# Antibody Fv design against a Gcp-like domain-containing protein

The target is a Gcp-like domain-containing protein from Candidatus Levybacteria.

Target sequence: MVRLTIDTTDSAQVMVGLCIDEKEDKIVQDVERGNSQKVLLLIDTLLKQNRLHPTEIDEVEVNSGPGSFTGIKVGVSLANALGFALNVPVNGGISAKPKYE

Starting Fv (H: heavy chain, L: light chain, each numbered sequentially; target residues are unprefixed): VH: EVQLVESGGGLVQPGGSLRLSCAASGFTDDDHPIHWVRQAPGKGLEWVASIDMGDGVTYYADSVKGRFTISADTSKNTAYLQMNSLRAEDTAVYYCARNVYKLTDFSLYYENYWGQGTLVTVSS VL: DIQMTQSPSSLSASVGDRVTITCRASQDIYNRLAWYQQKPGKAPKLLIYSASTLQSGVPSRFSGSRSGTDFTLTISSLQPEDFATYYCQQKPLGTNILTFGQGTKVEIK

All structures and binding effects here come from computation, not measurement.

## Round 1: H:L103->F/L:L93->E

H:L103 in CDR-H3 rests on L40, P54 and L82, and L:L93 in CDR-L3 on V2, I20 and E56. With these substitutions, predicted binding comes out far weaker than for the parent, here the starting design. No reliable pose emerges. Glutamate may be unwelcome beside hydrophobic residues and the acidic E56, or phenylalanine may be too bulky.

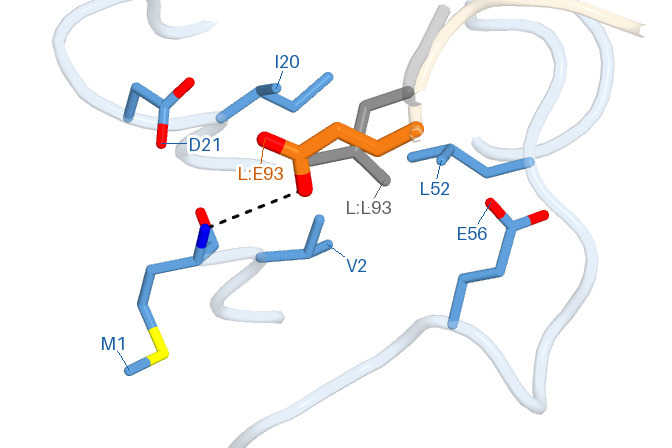
L:L93->E near V2, I20 and E56, with the old side chain gray, the new one orange and target residues blue. These views use one predicted model apiece and draw its polar contacts as dashes; the discussion ignores those that don't recur across predictions.

## Round 2: H:Y101->L/L:S50->N

H:Y101 in CDR-H3 hydrogen-bonds to D44 and lies against H53 and P54, while L:S50 in CDR-L2 grazes T55. The variant is predicted to reduce binding relative to the parent. Leucine touches H53, P54 and T55, and asparagine bonds to the T55 backbone. Losing the aromatic ring and the D44 bond may outweigh those gains.

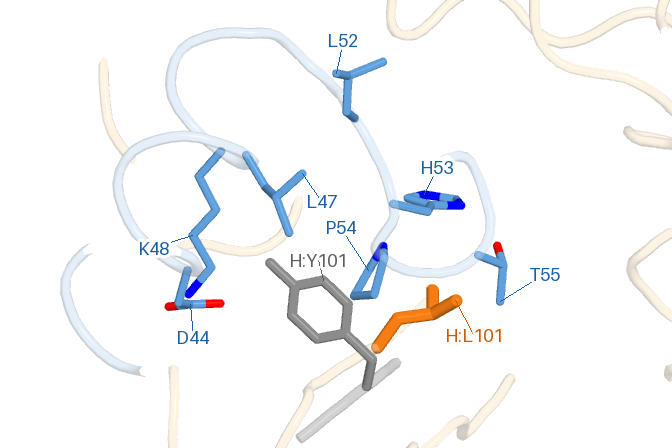
H:Y101->L with D44, H53, P54 and T55.

## Round 3: H:D55->W/L:Y49->D

H:D55 in CDR-H2 forms a salt bridge with R51, and the framework residue L:Y49 leans on T55. Carrying this pair, the binder is expected to attach much less firmly. The model cannot place it with confidence. Removing a charge partner for R51 or the ring against T55 could each be responsible.

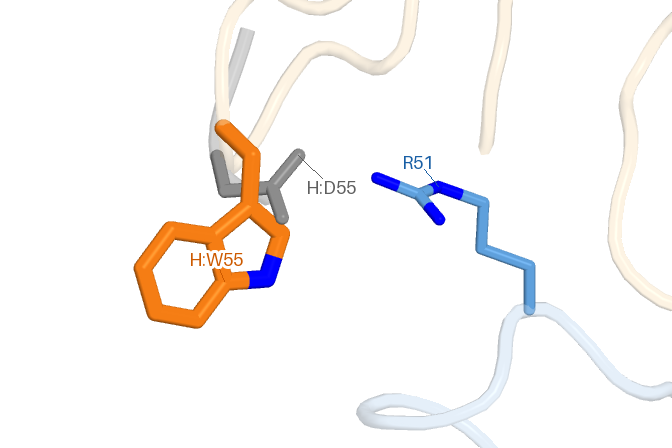
H:D55->W beside R51.

## Round 4: H:Y59->I/L:R32->L

H:Y59 in CDR-H2 brushes R51, while L:R32 in CDR-L1 contacts E56 and pairs with D58. These substitutions make predicted binding much weaker, with no dependable pose. Leucine cannot balance the two acidic residues, a plausible cause, though the isoleucine may contribute.

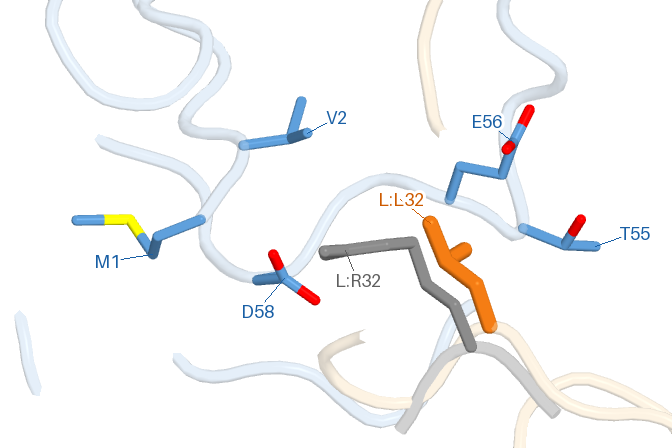
L:R32->L, overlaid on the parent's pose, with E56 and D58.

## Round 5: H:D55->N/L:N31->Y

H:D55 pairs with R51, and L:N31 in CDR-L1 only skims D58. Computed binding comes out far weaker than for the parent. Neither new residue holds a steady target contact. R51 gains a hydrogen bond from H:Y59 but also loses its H:D52 salt bridge and its H:V57 contact. Asparagine is about the size of aspartate, which suggests that the charge helps hold this cluster together.

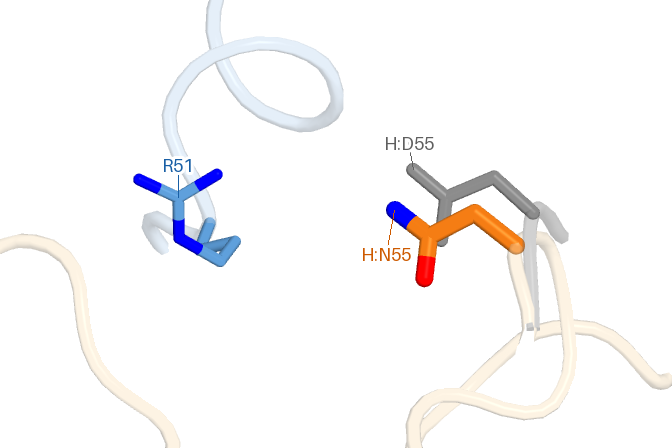
H:D55->N beside R51.

## Round 6: H:N99->D/H:Y101->W

Both original CDR-H3 residues touch H53, and H:Y101 also reaches P54 and bonds to D44. The variant does essentially nothing to predicted binding, so the parent stays. Aspartate keeps the H53 contact, while tryptophan spreads across D44, L47, K48, H53 and P54. Its wider surface may offset the loss of the D44 bond and of H:Y110's contact with T55.

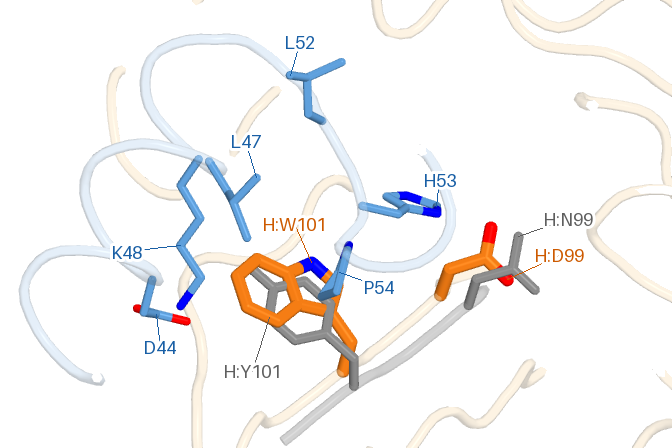
H:N99->D/H:Y101->W with D44, L47, K48, H53 and P54.

## Round 7: H:N99->P/H:V100->L

H:N99 sits against H53, and its neighbor H:V100 has no lasting target contact. Carrying these substitutions, the binder is predicted to attach less firmly. Proline still meets H53 and leucine adds no contact, so the local contacts explain little. Proline's rigid backbone might disturb CDR-H3.

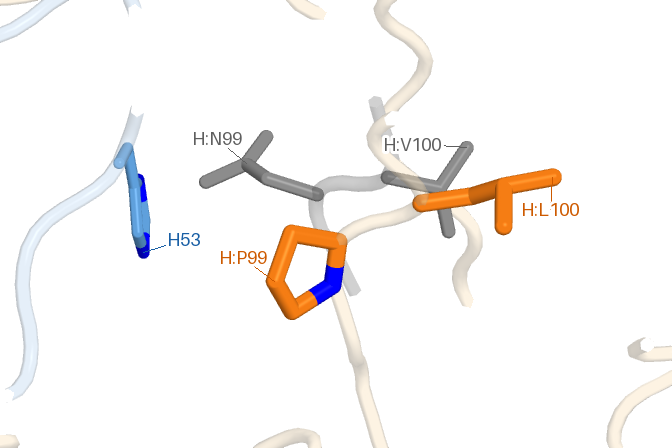
H:N99->P/H:V100->L near H53.

## Round 8: H:D105->G/H:F106->W

In CDR-H3, H:D105 grazes L40, and H:F106 lies on the helical residues S36, L78 and A81. The pair makes predicted binding about the same, and is not kept. Glycine still grazes L40, while tryptophan settles on S77 and A81. This part of the loop seems to tolerate some change.

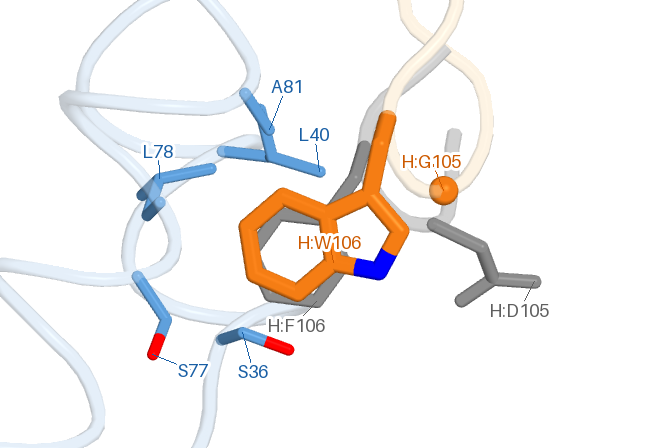
H:D105->G/H:F106->W with S36, L40, S77, L78 and A81.

## Round 9: H:N99->H/L:K91->F

H:N99 touches H53, while L:K91 in CDR-L3 bonds to the R51 backbone and forms a salt bridge with E56. With these substitutions, modelled binding comes out far weaker, and the pose is uncertain. Phenylalanine can make neither of lysine's polar interactions, a likely cost, although histidine could also crowd H53.

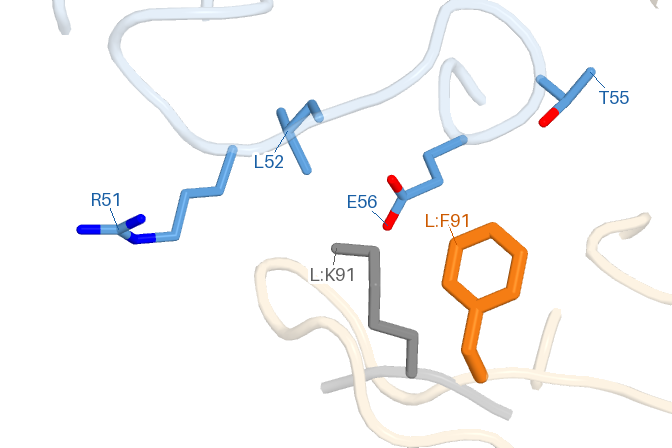
L:K91->F with R51, L52, T55 and E56.

## Round 10: H:D31->E/H:Y110->F

H:D31 in CDR-H1 pairs with K48, and H:Y110 in CDR-H3 rests on T55. The variant is predicted to improve binding and becomes the parent. Glutamate keeps the salt bridge and also lies along K48, while phenylalanine shifts to H53. The longer acid may fit the lysine better, but the two effects cannot be separated.

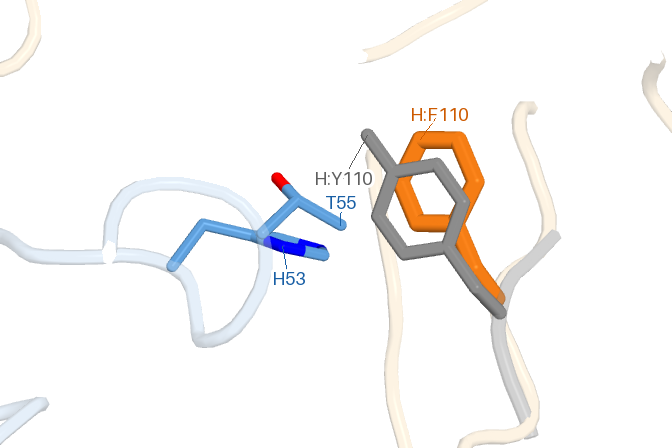
H:Y110->F with H53 and T55.

## Round 11: H:Y101->R/H:D105->A

H:Y101 bonds to D44 and touches H53 and P54, and in this parent H:D105 hydrogen-bonds to S36. Carrying these substitutions, the binder is expected to attach far less firmly. Arginine bonds to H53 and keeps P54 but does not engage D44, while alanine only brushes L40 and L78. As with leucine, the missing ring at H:101 may matter, as may the lost S36 bond.

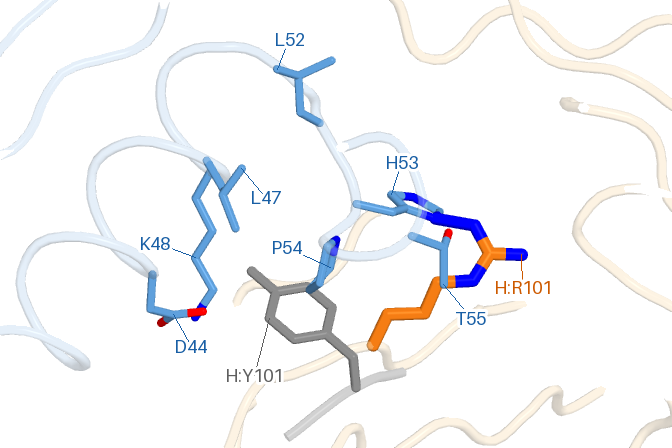
H:Y101->R with D44, K48, H53 and P54.

## Round 12: H:Y101->W/H:F106->H

H:Y101 contacts D44, H53 and P54, whereas H:F106 now only skims A85. These substitutions make predicted binding stronger, and both carry forward. Tryptophan gives up the D44 hydrogen bond but covers more surface, adding L47 and K48. Histidine remains marginal, and L:R32 gains a bond to the E56 backbone. The broader ring plausibly helps, although it brought no net gain with a different partner in round 6.

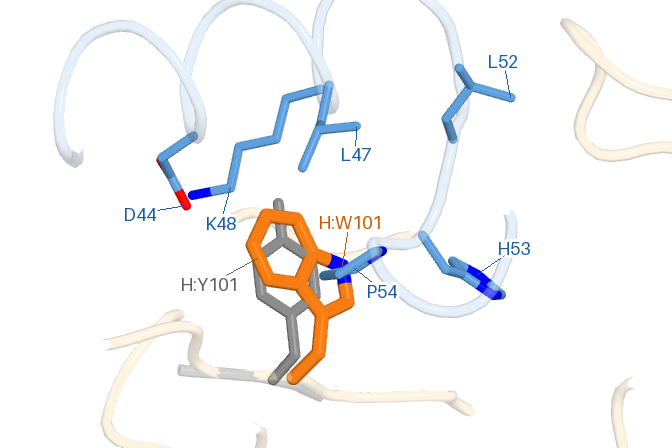
H:Y101->W with D44, L47, K48, H53 and P54.

## Round 13: H:Y59->W/H:H106->F

H:Y59 lightly touches R51, as H:H106 does A85. Predicted binding comes out about equal to the parent's, and the parent is retained. Tryptophan lies more fully against R51, and the restored phenylalanine grazes A81 and A85. This hints that histidine is not essential at H:106, though the tryptophan could mask a loss.

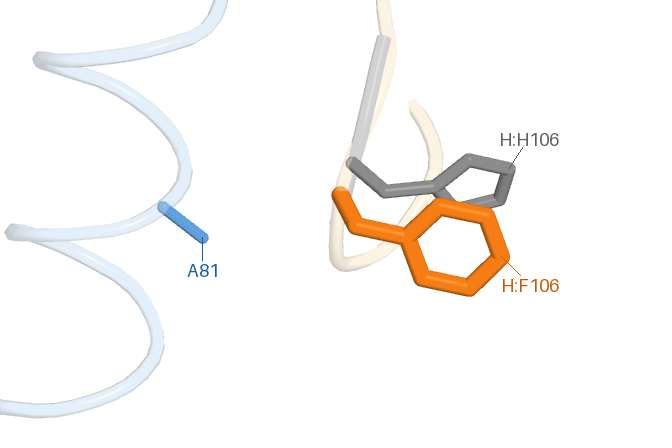
H:H106->F near A81.

## Round 14: H:T104->V/H:L108->I

In CDR-H3, H:T104 brushes L40 and L82, while H:L108 rests on P54 and L86. The variant reduces computed binding relative to the parent. Valine only grazes L40, and isoleucine leaves P54 for L82 and A85 while keeping L86. H:L103 moves from L82 to L40 and I43. The altered branching may seat the loop less well on this hydrophobic patch.

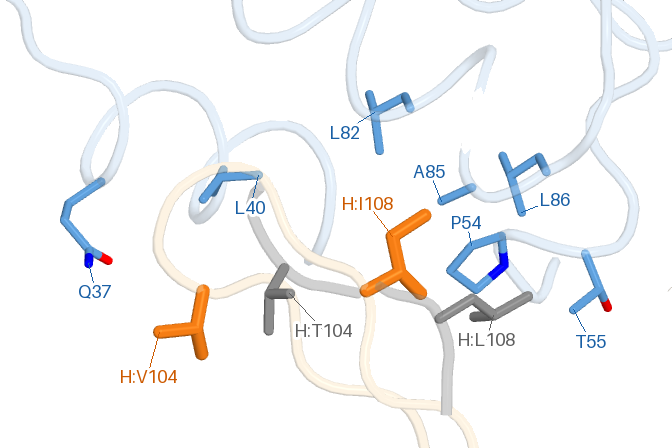
H:T104->V/H:L108->I with L40, P54, L82, A85 and L86.

## Round 15: H:N99->T/L:N96->Y

H:N99 touches H53, and L:N96 in CDR-L3 just reaches R51. Carrying this pair, the binder is predicted to attach more firmly, and it becomes the parent. Threonine keeps H53, and tyrosine lies against R51. H:Y59 also gains a hydrogen bond to R51, and H:W101 one to D44. Enclosing the arginine more fully may explain the gain, though threonine's share is unknown.

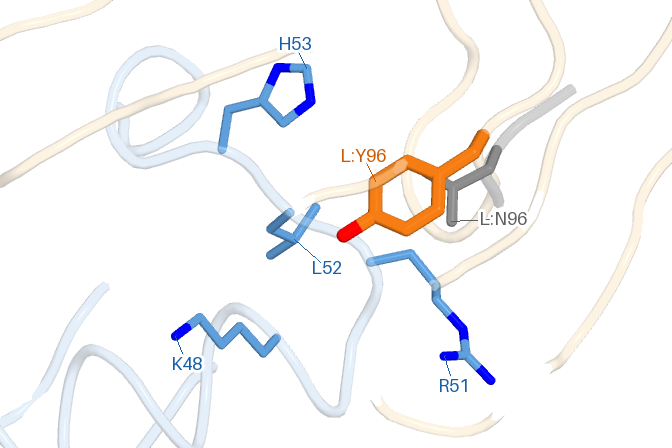
L:N96->Y with K48, R51, L52 and H53.

## Round 16: H:D55->E/L:Y49->M

H:D55 pairs with R51, and L:Y49 leans on T55. These substitutions make predicted binding much weaker. Both contacts survive, and although H:L103 loses P54, the contacts do not explain so large a drop. The site may need aspartate's shorter reach or tyrosine's ring.

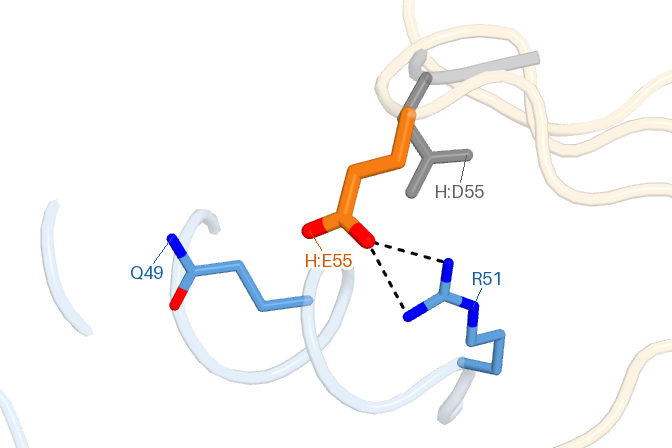
H:D55->E with Q49 and R51.

## The best design

The round 15 design is the overall best, with a confidently modelled interface and predicted binding far stronger than at the start. It carries H:D31->E/H:N99->T/H:Y101->W/H:F106->H/H:Y110->F/L:N96->Y.

Final sequence: VH: EVQLVESGGGLVQPGGSLRLSCAASGFTDDEHPIHWVRQAPGKGLEWVASIDMGDGVTYYADSVKGRFTISADTSKNTAYLQMNSLRAEDTAVYYCARTVWKLTDHSLYFENYWGQGTLVTVSS VL: DIQMTQSPSSLSASVGDRVTITCRASQDIYNRLAWYQQKPGKAPKLLIYSASTLQSGVPSRFSGSRSGTDFTLTISSLQPEDFATYYCQQKPLGTYILTFGQGTKVEIK

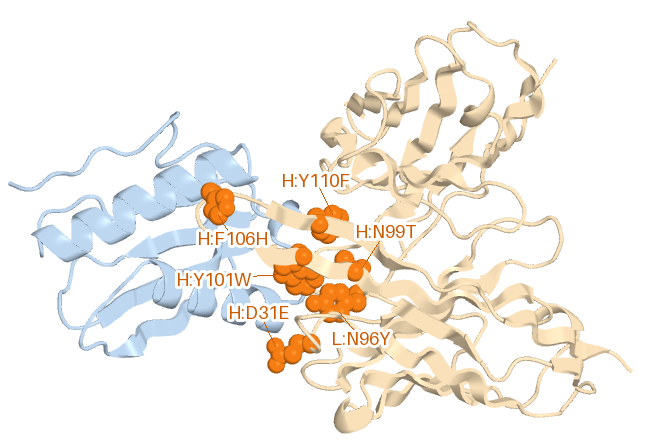
The final complex, with the target pale blue, the binder pale orange and side chains that differ from the start as orange spheres.

## What this target wants

The predictions favor matching the target's charges: acids at H:29 and H:31 for K48, aspartates at H:52 and H:55 for R51, and the basic L:R32 and L:K91 for D58 and E56. Around R51 they also favor H:V57 and aromatic rings at H:59 and L:96.

In CDR-H3 they favor a large aromatic at H:101, spanning D44 to P54, with a small polar residue at H:99 and phenylalanine at H:110 against H53. Leucines at H:103 and H:108 cover P54, L82 and L86. On the light chain, L:L93 covers V2 and L52, and L:Y49 covers T55. H:106 appears more permissive.

Since every substitution was tested in a pair, the cautions are inferences. The predictions disfavor removing salt bridges, replacing H:D55 or L:Y49 even conservatively, losing the ring at H:101, putting proline or histidine at H:99, and swapping the interface leucines for charged, bulkier or differently branched side chains.